Tuning a minibinder against an Austropuccinia psidii gag domain protein

The target is a retrotransposon gag domain-containing protein from Austropuccinia psidii MF-1.

Target sequence: MKAPECFDGTQTFKVRSFIQSCQLIFHNKLANFSQDRKKVLYATSFLIGRAAKWIEPYLSNLNNQDSSYLFNSWPLFESQLFTLFGNPNEVRKAEAELDGFRMKEGGNVALYIADFRSLGSRIGYWGERALIHNFRKGLASRILDQFAFHPSNIDSLQDLMDISLEIDTRYNERQKEKKPEASKSNYSHH

Starting binder sequence: MKISPEEVLKEIREERKEPGKSDKIDFPKEDIEKILELLKKGDKGEAIKLLAEVNRKYKYENPVYAVLLSYIDLDDVDMIEVFEELLKE

A model of the two together, with the target as the first chain:
């Protein structure tokens, strides 16, 4: 497998290809990249020029809270690359897409989670509270209605995603029990 | 998850593959010795910084340093042992 091409931060169109090259390596070597900190440190080894100058203060002060936050989160690292070295119009476009991003009412929550994570990774450093707000805003009514009965506080984006997936799984199991013929008609007509 | 030093060294050899060459890892021992000293002192932050600088010095032509950098801040592997084994080669 080829290592990523080094990224110098001078060509905005290369940000996505650099990130995708890293992600391909992480996917093919999942056992080696179970921790985001390893992913981020691996990627920093390919930063040169302007991009290297950006990361150097963080490497010099690993005890700093900002450095720890950056190195422990691949999504944040990815977002910072887009923010600092990407096309500003592309970031604004991704923000607009996420703000209007909605799950289809009959849609699959697992697909919504995957698409939301992909869009969120293309935006700058949105805080977790903003991500939670937008994720909840985009859920189908059938999922949102069930949160009123859920006993847990939702303190993280991951909690929200896990609970949403649990609700969707239970809903799908109940639909199979109730109306097998309705499932067949859904295949025939979208 | 525990990772043995030999697993790391095997990954390094796979990245370095050259036809007709031995599995021996070729790299400047002086740089590895300095990084090892910092790790033994418990100065992981300076060890990581130096490893990144060495990686840039060789202009990313030797993937060994990228592999080492990806492991050096993990608790899953004894990196002191990895660097000590590298110095034996």
């Amino acid at each position: 497998m080829k290592a990523p091409e080094c990224f110098d931060g001078t060509q905005t169109f290369k940000v996505r290809s650099f990130i995708q090259s890293c992600q391909l390596i992480f996917h093919n070597k999942l056992a080696n990249f179970s921790q985001d900190r390893k992913k981020v440190l691996y990627a920093t080894s390919f930063l040169i020029g302007r991009a290297a100058k950006w990361i150097e203060p963080y490497l010099s002060n690993l005890n700093n809270q900002d450095s720890s936050y950056l190195f422990n989160s691949w999504p944040l690292f990815e977002s910072q690359l887009f923010t600092l070295f990407g096309n500003p119009n592309e970031v604004r476009k991704a923000e607009a897409e996420l703000d209007g991003f909605r799950m289809k009412e009959g849609g699959n929550v697992a697909l919504y989670i995957a698409d939301f994570r992909s869009l969120g990774s293309r935006i700058g450093y949105w805080g977790e509270r903003a991500l939670i707000h937008n994720f909840r805003k985009g859920l189908a009514s059938r999922i949102l209605d069930q949160f009123a009965f859920h006993p847990s506080n939702i303190d993280s984006l991951q909690d929200l995603m896990d609970i949403s997936l649990e609700i969707d799984t239970r809903y799908n199991e109940r639909q199979k029990e109730k109306k097998p013929e309705a499932s067949k008609s859904n295949y025939s007509h979208h | 998850m525990k990772i043995s030093p030999e697993e790391v060294l095997k990954e390094i050899r796979e990245e370095r593959k050259e036809p007709g060459k031995s599995d021996k890892i070729d790299f400047p021992k002086e740089d590895i010795e300095k990084i090892l000293e910092l790790l033994k002192k418990g100065d992981k932050g300076e060890a990581i910084k130096l490893l990144a600088e060495v990686n840039r010095k060789y202009k990313y032509e030797n993937p060994v340093y990228a592999v080492l950098l990806s492991y050096i801040d993990l608790d899953d592997v004894d990196m002191i042992e990895v660097f000590e084994e590298l110095l034996k080669e």

All structures and binding effects described here come from computation, not from measurement.

Judged against the starting design, Ala66Arg/Leu69Asp confers diminished predicted binding. Both positions lie in the binder's helix 4, where Ala66 rests against target Tyr42 and Phe46, and Leu69 against target Ser45. The variant cannot be placed on the target reliably, so its contacts are unknown. Burying charges against this uncharged patch may be costly, but the effects of the two replacements cannot be separated. The starting design remains the current lead.

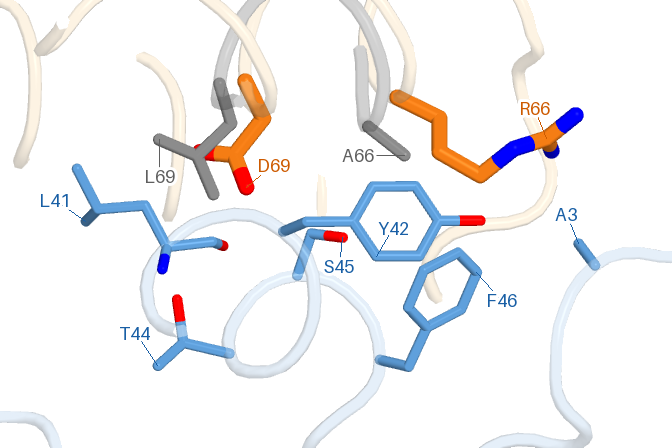
Ala66Arg/Leu69Asp laid onto the earlier pose, with old side chains in gray, new ones in orange, and target residues including Tyr42, Ser45 and Phe46 in blue. The close-ups each come from a single predicted structure, whose polar contacts are dashed; the description keeps to bonds found in a majority of the models.

For the Gly45Asn/Ala66Arg variant, the computed verdict is beneficial. In helix 3, binder Gly45 only grazes target Leu59, while Asn45 brushes target Ser60, Asn61 and Leu62. Binder Arg66 lies against target Ser45 and Phe46, where alanine met Tyr42 and Phe46. Neither replacement can take sole credit. Arginine can evidently be accommodated, however, which casts suspicion on Leu69Asp in the previous variant. Both replacements are carried forward.

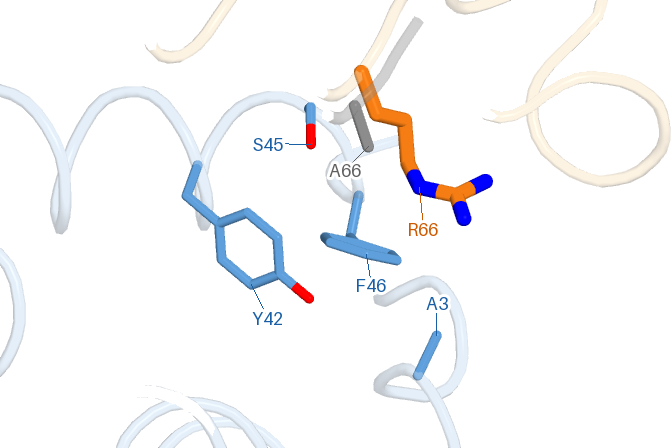
Ala66Arg beside target Ala3, Tyr42, Ser45 and Phe46.

With Ser70Trp installed, the design is expected to be an inferior binder to the current lead. Binder Ser70, in helix 4, fits against target Lys38 and Tyr42, and the tryptophan variant yields no dependable model of the complex. A space that suits serine probably has too little room for an indole ring. Ser70 stays.

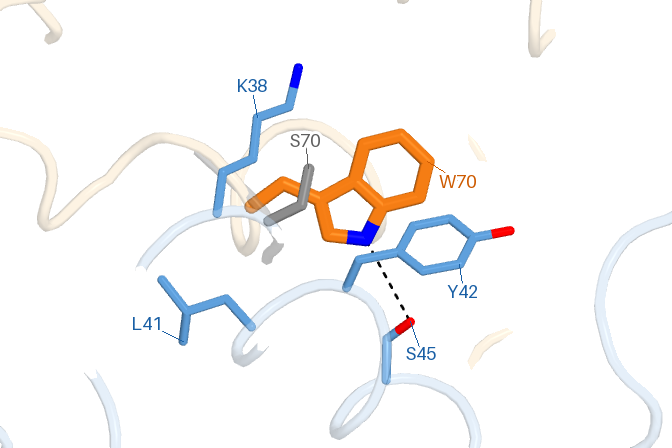
Ser70Trp beside target Lys38, Leu41, Tyr42 and Ser45.

Compared with the current lead, Tyr71Ala/Asp73Trp greatly diminishes predicted binding. Binder Tyr71, in helix 4, leans on target Lys38. In the following loop, binder Asp73 holds target Arg37 through a salt bridge and a backbone hydrogen bond, and also touches target Leu62. With both replaced, the binder's position becomes uncertain. Taking an aromatic partner and a complementary charge from neighboring basic residues is a plausible cause, and neither replacement is kept.

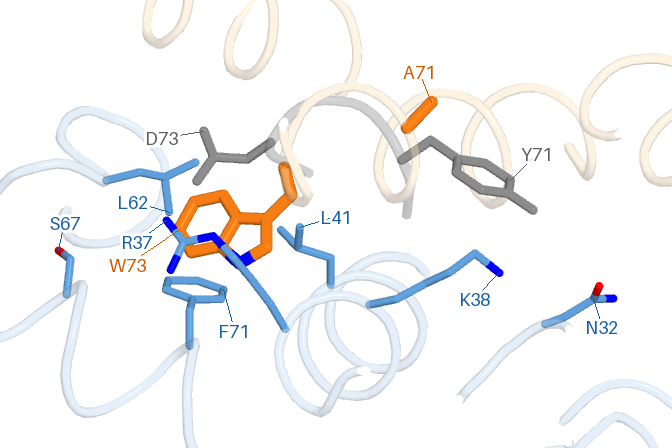
Tyr71Ala/Asp73Trp overlaid on the earlier pose, with target residues including Arg37, Lys38 and Leu62.

The Tyr60Pro variant is predicted to be beneficial. In the starting design, this binder loop tyrosine reaches several target residues, but in the current lead it meets only target Cys6, as does the proline. The contacts therefore do not explain the gain, though proline may help by restricting the loop's shape. Pro60 joins the lead.

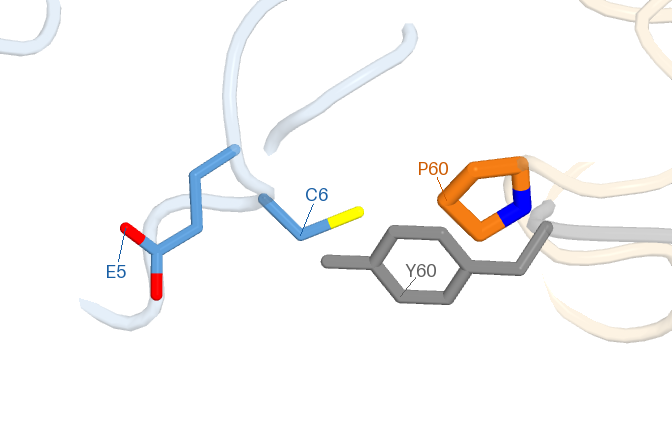
Tyr60Pro beside target Glu5 and Cys6.

With Arg56Asp in place, the design is modelled as a far inferior binder. Binder Arg56, in helix 3, forms a salt bridge with the target's Glu56. Aspartate gives up that pairing and makes only glancing contact with target Leu47. The shorter, oppositely charged side chain likely turns attraction into repulsion, and the lead retains Arg56.

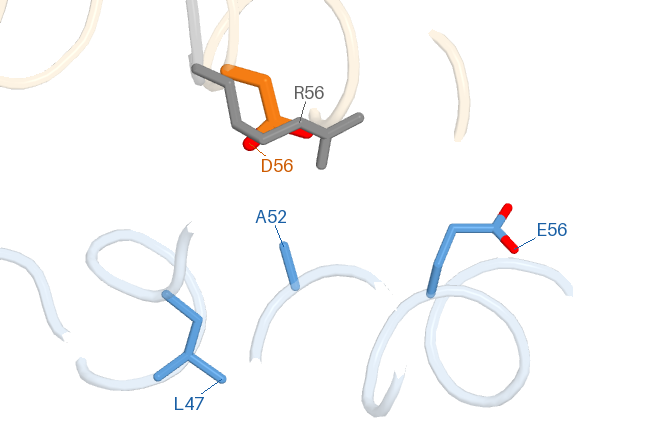
Arg56Asp beside target Leu47, Ala52 and Glu56.

Relative to the current lead, Tyr71Asp confers much weaker predicted binding. Where the binder's tyrosine lies against target Lys38, aspartate forms a salt bridge with it. Elsewhere, binder Asp73 shifts its packing from target Leu62 to Arg37, binder Leu74 loses target Arg37, and binder Glu15 loses its salt bridge with target Lys29. Lysine has a long hydrocarbon stem as well as a charge, and a ring covering that stem may be worth more here than an ion pair. Tyr71 stays.

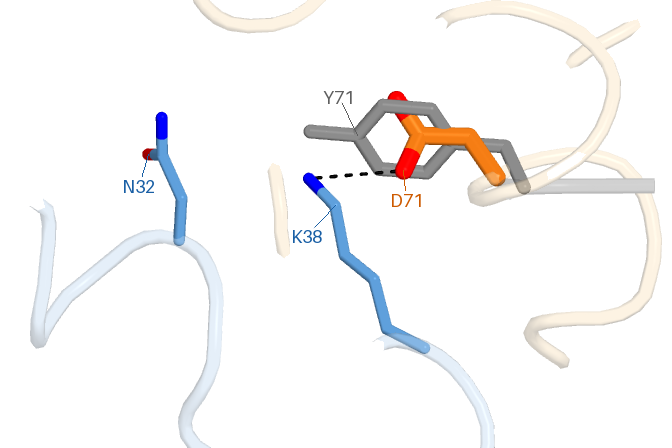
Tyr71Asp beside target Asn32 and Lys38.

For Asn45Trp/Arg56Leu, the computed verdict is strongly detrimental. Binder Asn45 sits against target Ser60, whereas Trp45 reaches target Arg37 and Leu62. Binder Leu56 still touches target Glu56 but cannot pair with its charge. The whole binder shifts: its Ala52, Asp73 and Leu74 pick up target Leu59, Leu41 and Asn32, respectively, while its Ile48 leaves target Leu62 and its Glu11 and Glu15 lose their salt bridges. Either replacement could be responsible, although the result fits the earlier cost of removing Arg56. Both are dropped.

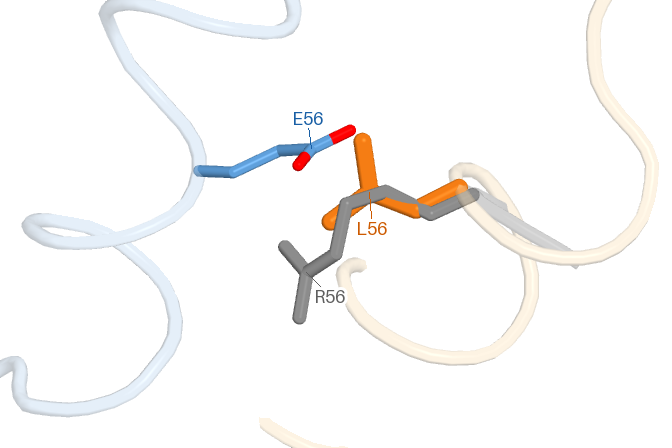
Arg56Leu beside target Glu56, with the old binder laid onto the new pose.

With Lys49Met installed, the design is expected to be a superior binder. Binder Lys49, in helix 3, only skims target Ser60, while methionine settles against target Glu56, Leu59 and Ser60. A flexible, nonpolar side chain can presumably follow this helical surface without the cost of burying a charged tip. Met49 is carried forward.

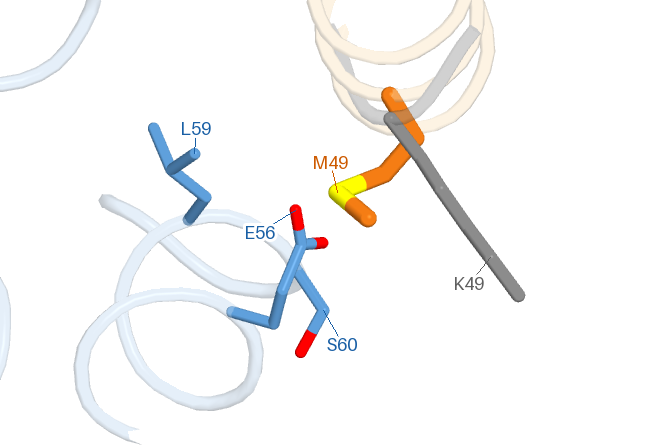
Lys49Met beside target Glu56, Leu59 and Ser60.

Judged against the current lead, Asn55Leu sharply diminishes modelled binding. Binder Asn55, in helix 3, makes a hydrogen bond to the backbone of target Ser45. Leucine is similar in size and still touches that serine, but its side chain cannot make the bond. Added contacts from binder Pro60 to target Cys6 and from binder Arg66 to target Ser45 do not compensate. The likely problem is a polar backbone group left covered without a partner, and Asn55 is retained.

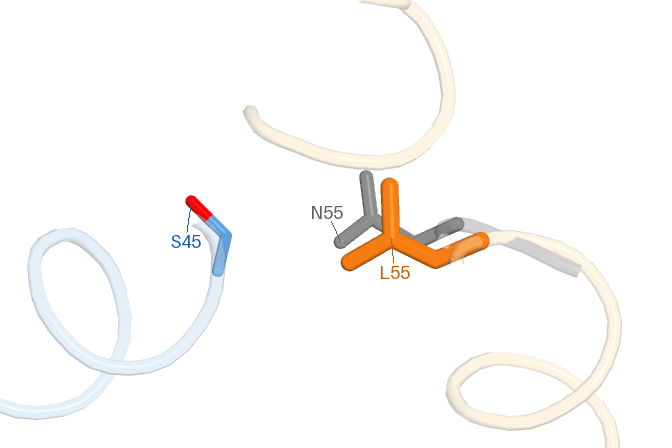
Asn55Leu beside target Ser45.

The Glu11Leu/Asp76Glu variant is predicted to be highly detrimental. Binder Glu11, in helix 1, rests on target Asn32 and forms a salt bridge with target Lys38, while binder Asp76 makes a hydrogen bond from its loop to target Gln35. No trustworthy arrangement of the complex emerges for the variant. Leucine removes a charge, and the longer glutamate may misalign a hydrogen bond, but the share of each is unknown. The lead is unchanged.

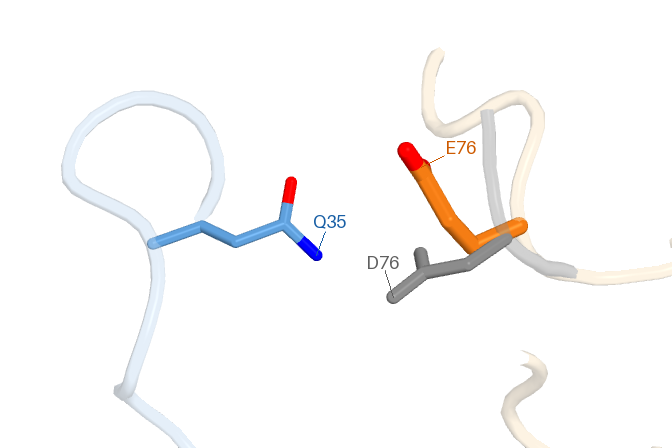
Asp76Glu beside target Gln35, with the variant superimposed on the earlier pose.

With Pro19Tyr in place, the design is modelled as a superior binder. Binder Pro19, in helix 1, has no consistent contact with the target. Tyrosine lies against target Lys2 and hydrogen-bonds to the backbone of target Ala3. The neighboring binder Glu18 now touches target Met1 and hydrogen-bonds to its backbone, while binder Glu15 loses its salt bridge with target Lys29. Engaging the start of the target chain appears to outweigh that loss, and removing a proline may also relax the helix. Tyr19 joins the lead.

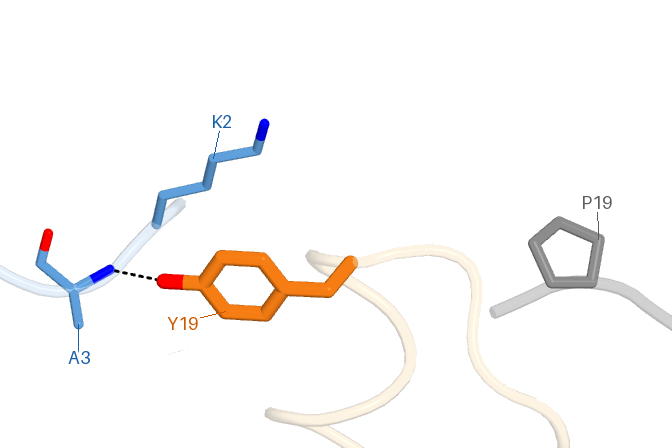
Pro19Tyr beside target Lys2 and Ala3, with the old binder overlaid on the new pose.

Compared with the current lead, Leu69Thr confers weaker predicted binding. Both side chains contact target Ser45 from helix 4, and binder Glu15 even regains its salt bridge with target Lys29, so the contacts offer no clear reason. Threonine is more polar than leucine and less suited to a helix, traits it shares with the aspartate tried here earlier. Leu69 stays.

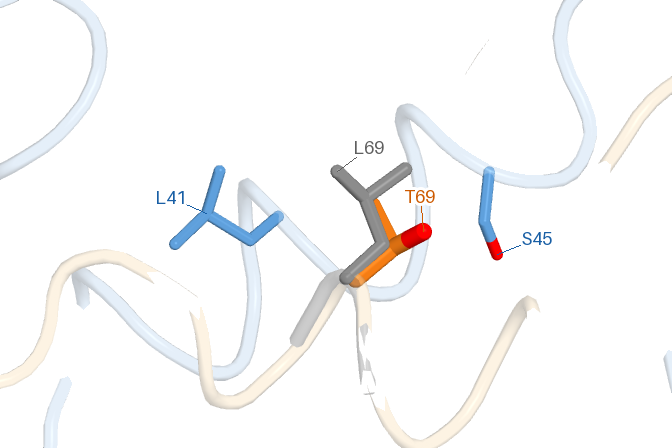
Leu69Thr beside target Leu41 and Ser45.

For Tyr71Gln, the computed verdict is strongly detrimental. In the current lead, binder Tyr71 both lies against target Lys38 and hydrogen-bonds to it. Glutamine keeps the contact but not the bond. Nearby, binder Ser70 gains target Leu41, and binder Leu74 loses target Gln35. Together with the aspartate and alanine variants, this suggests that the position depends on tyrosine's broad ring and perhaps the reach of its hydroxyl. The replacement is set aside.

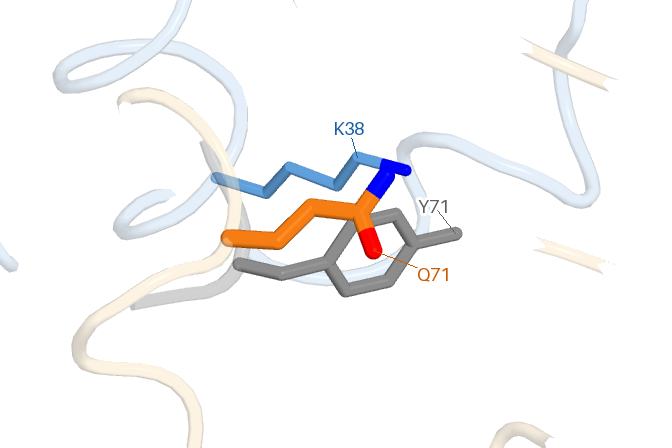
Tyr71Gln beside target Lys38.

With Asp73Tyr installed, the design is expected to be a far inferior binder. The binder loop keeps its backbone hydrogen bond to target Arg37 but forfeits the salt bridge. Tyrosine instead spreads across target Arg37, Leu41 and Leu62 and hydrogen-bonds to the backbone of target Leu59. Binder Lys44 and Asn45 gain target Leu62, and binder Glu15 pairs with target Lys29. Meanwhile, binder Tyr19 leaves target Lys2, binder Leu74 leaves target Gln35, and binder Tyr71 loses its hydrogen bond to target Lys38. Extra packing seems a poor substitute for the charge pair, and the lead keeps Asp73.

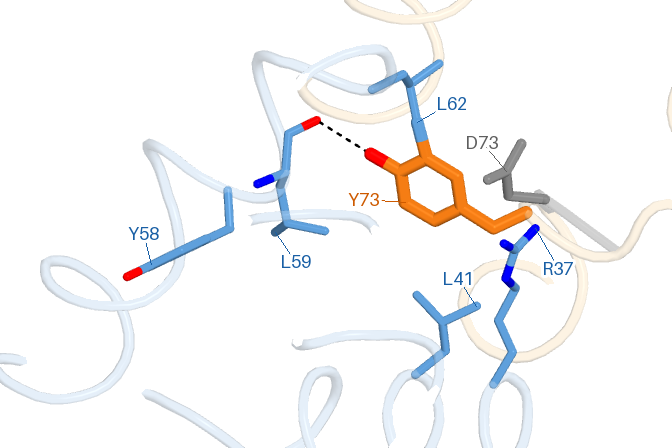
Asp73Tyr beside target Arg37, Leu41, Tyr58, Leu59 and Leu62.

The best design of the series carries Gly45Asn/Lys49Met/Tyr60Pro/Ala66Arg together with Pro19Tyr. It is predicted to bind far better than the starting design, and its interface is modelled with confidence.

Final binder sequence: MKISPEEVLKEIREERKEYGKSDKIDFPKEDIEKILELLKKGDKNEAIMLLAEVNRKYKPENPVYRVLLSYIDLDDVDMIEVFEELLKE

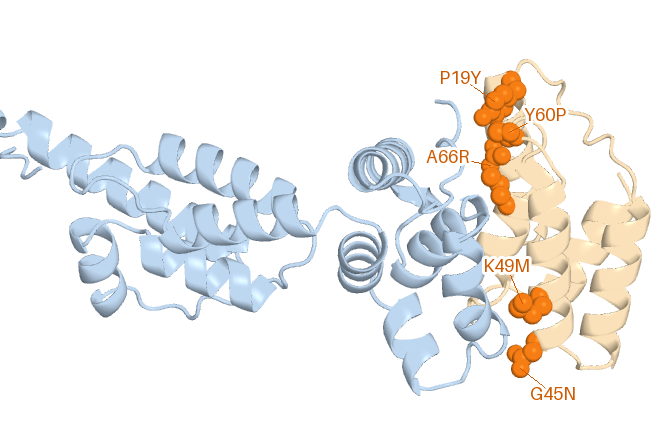
The final complex, with the target in pale blue, the binder in pale orange, and side chains that differ from the start as orange spheres.

The predictions favor a binder that gives the target's charged and polar groups specific partners. Around target Arg37 and Lys38, that means acidic side chains at binder positions 73 and 11 and a tyrosine at 71, with binder Leu74 and Asp76 reaching target Gln35. Target Glu56 is best met by the positive charge of binder Arg56, and the backbone of target Ser45 by the amide of binder Asn55.

They also favor nonpolar side chains at binder Ile48 and Met49 against target Leu62 and Leu59, leucine at binder position 69, a small residue at 70, and a tyrosine at 19 that engages the start of the target chain. Binder Asn45 and Arg66 are supported only as a pair, and Pro60 helps without an evident gain in contacts. The changes to avoid are bulk at binder position 70, polar residues at 69, loss of the ring at 71, and any exchange of the salt bridges at 56 and 73 or the hydrogen bond at 55 for packing.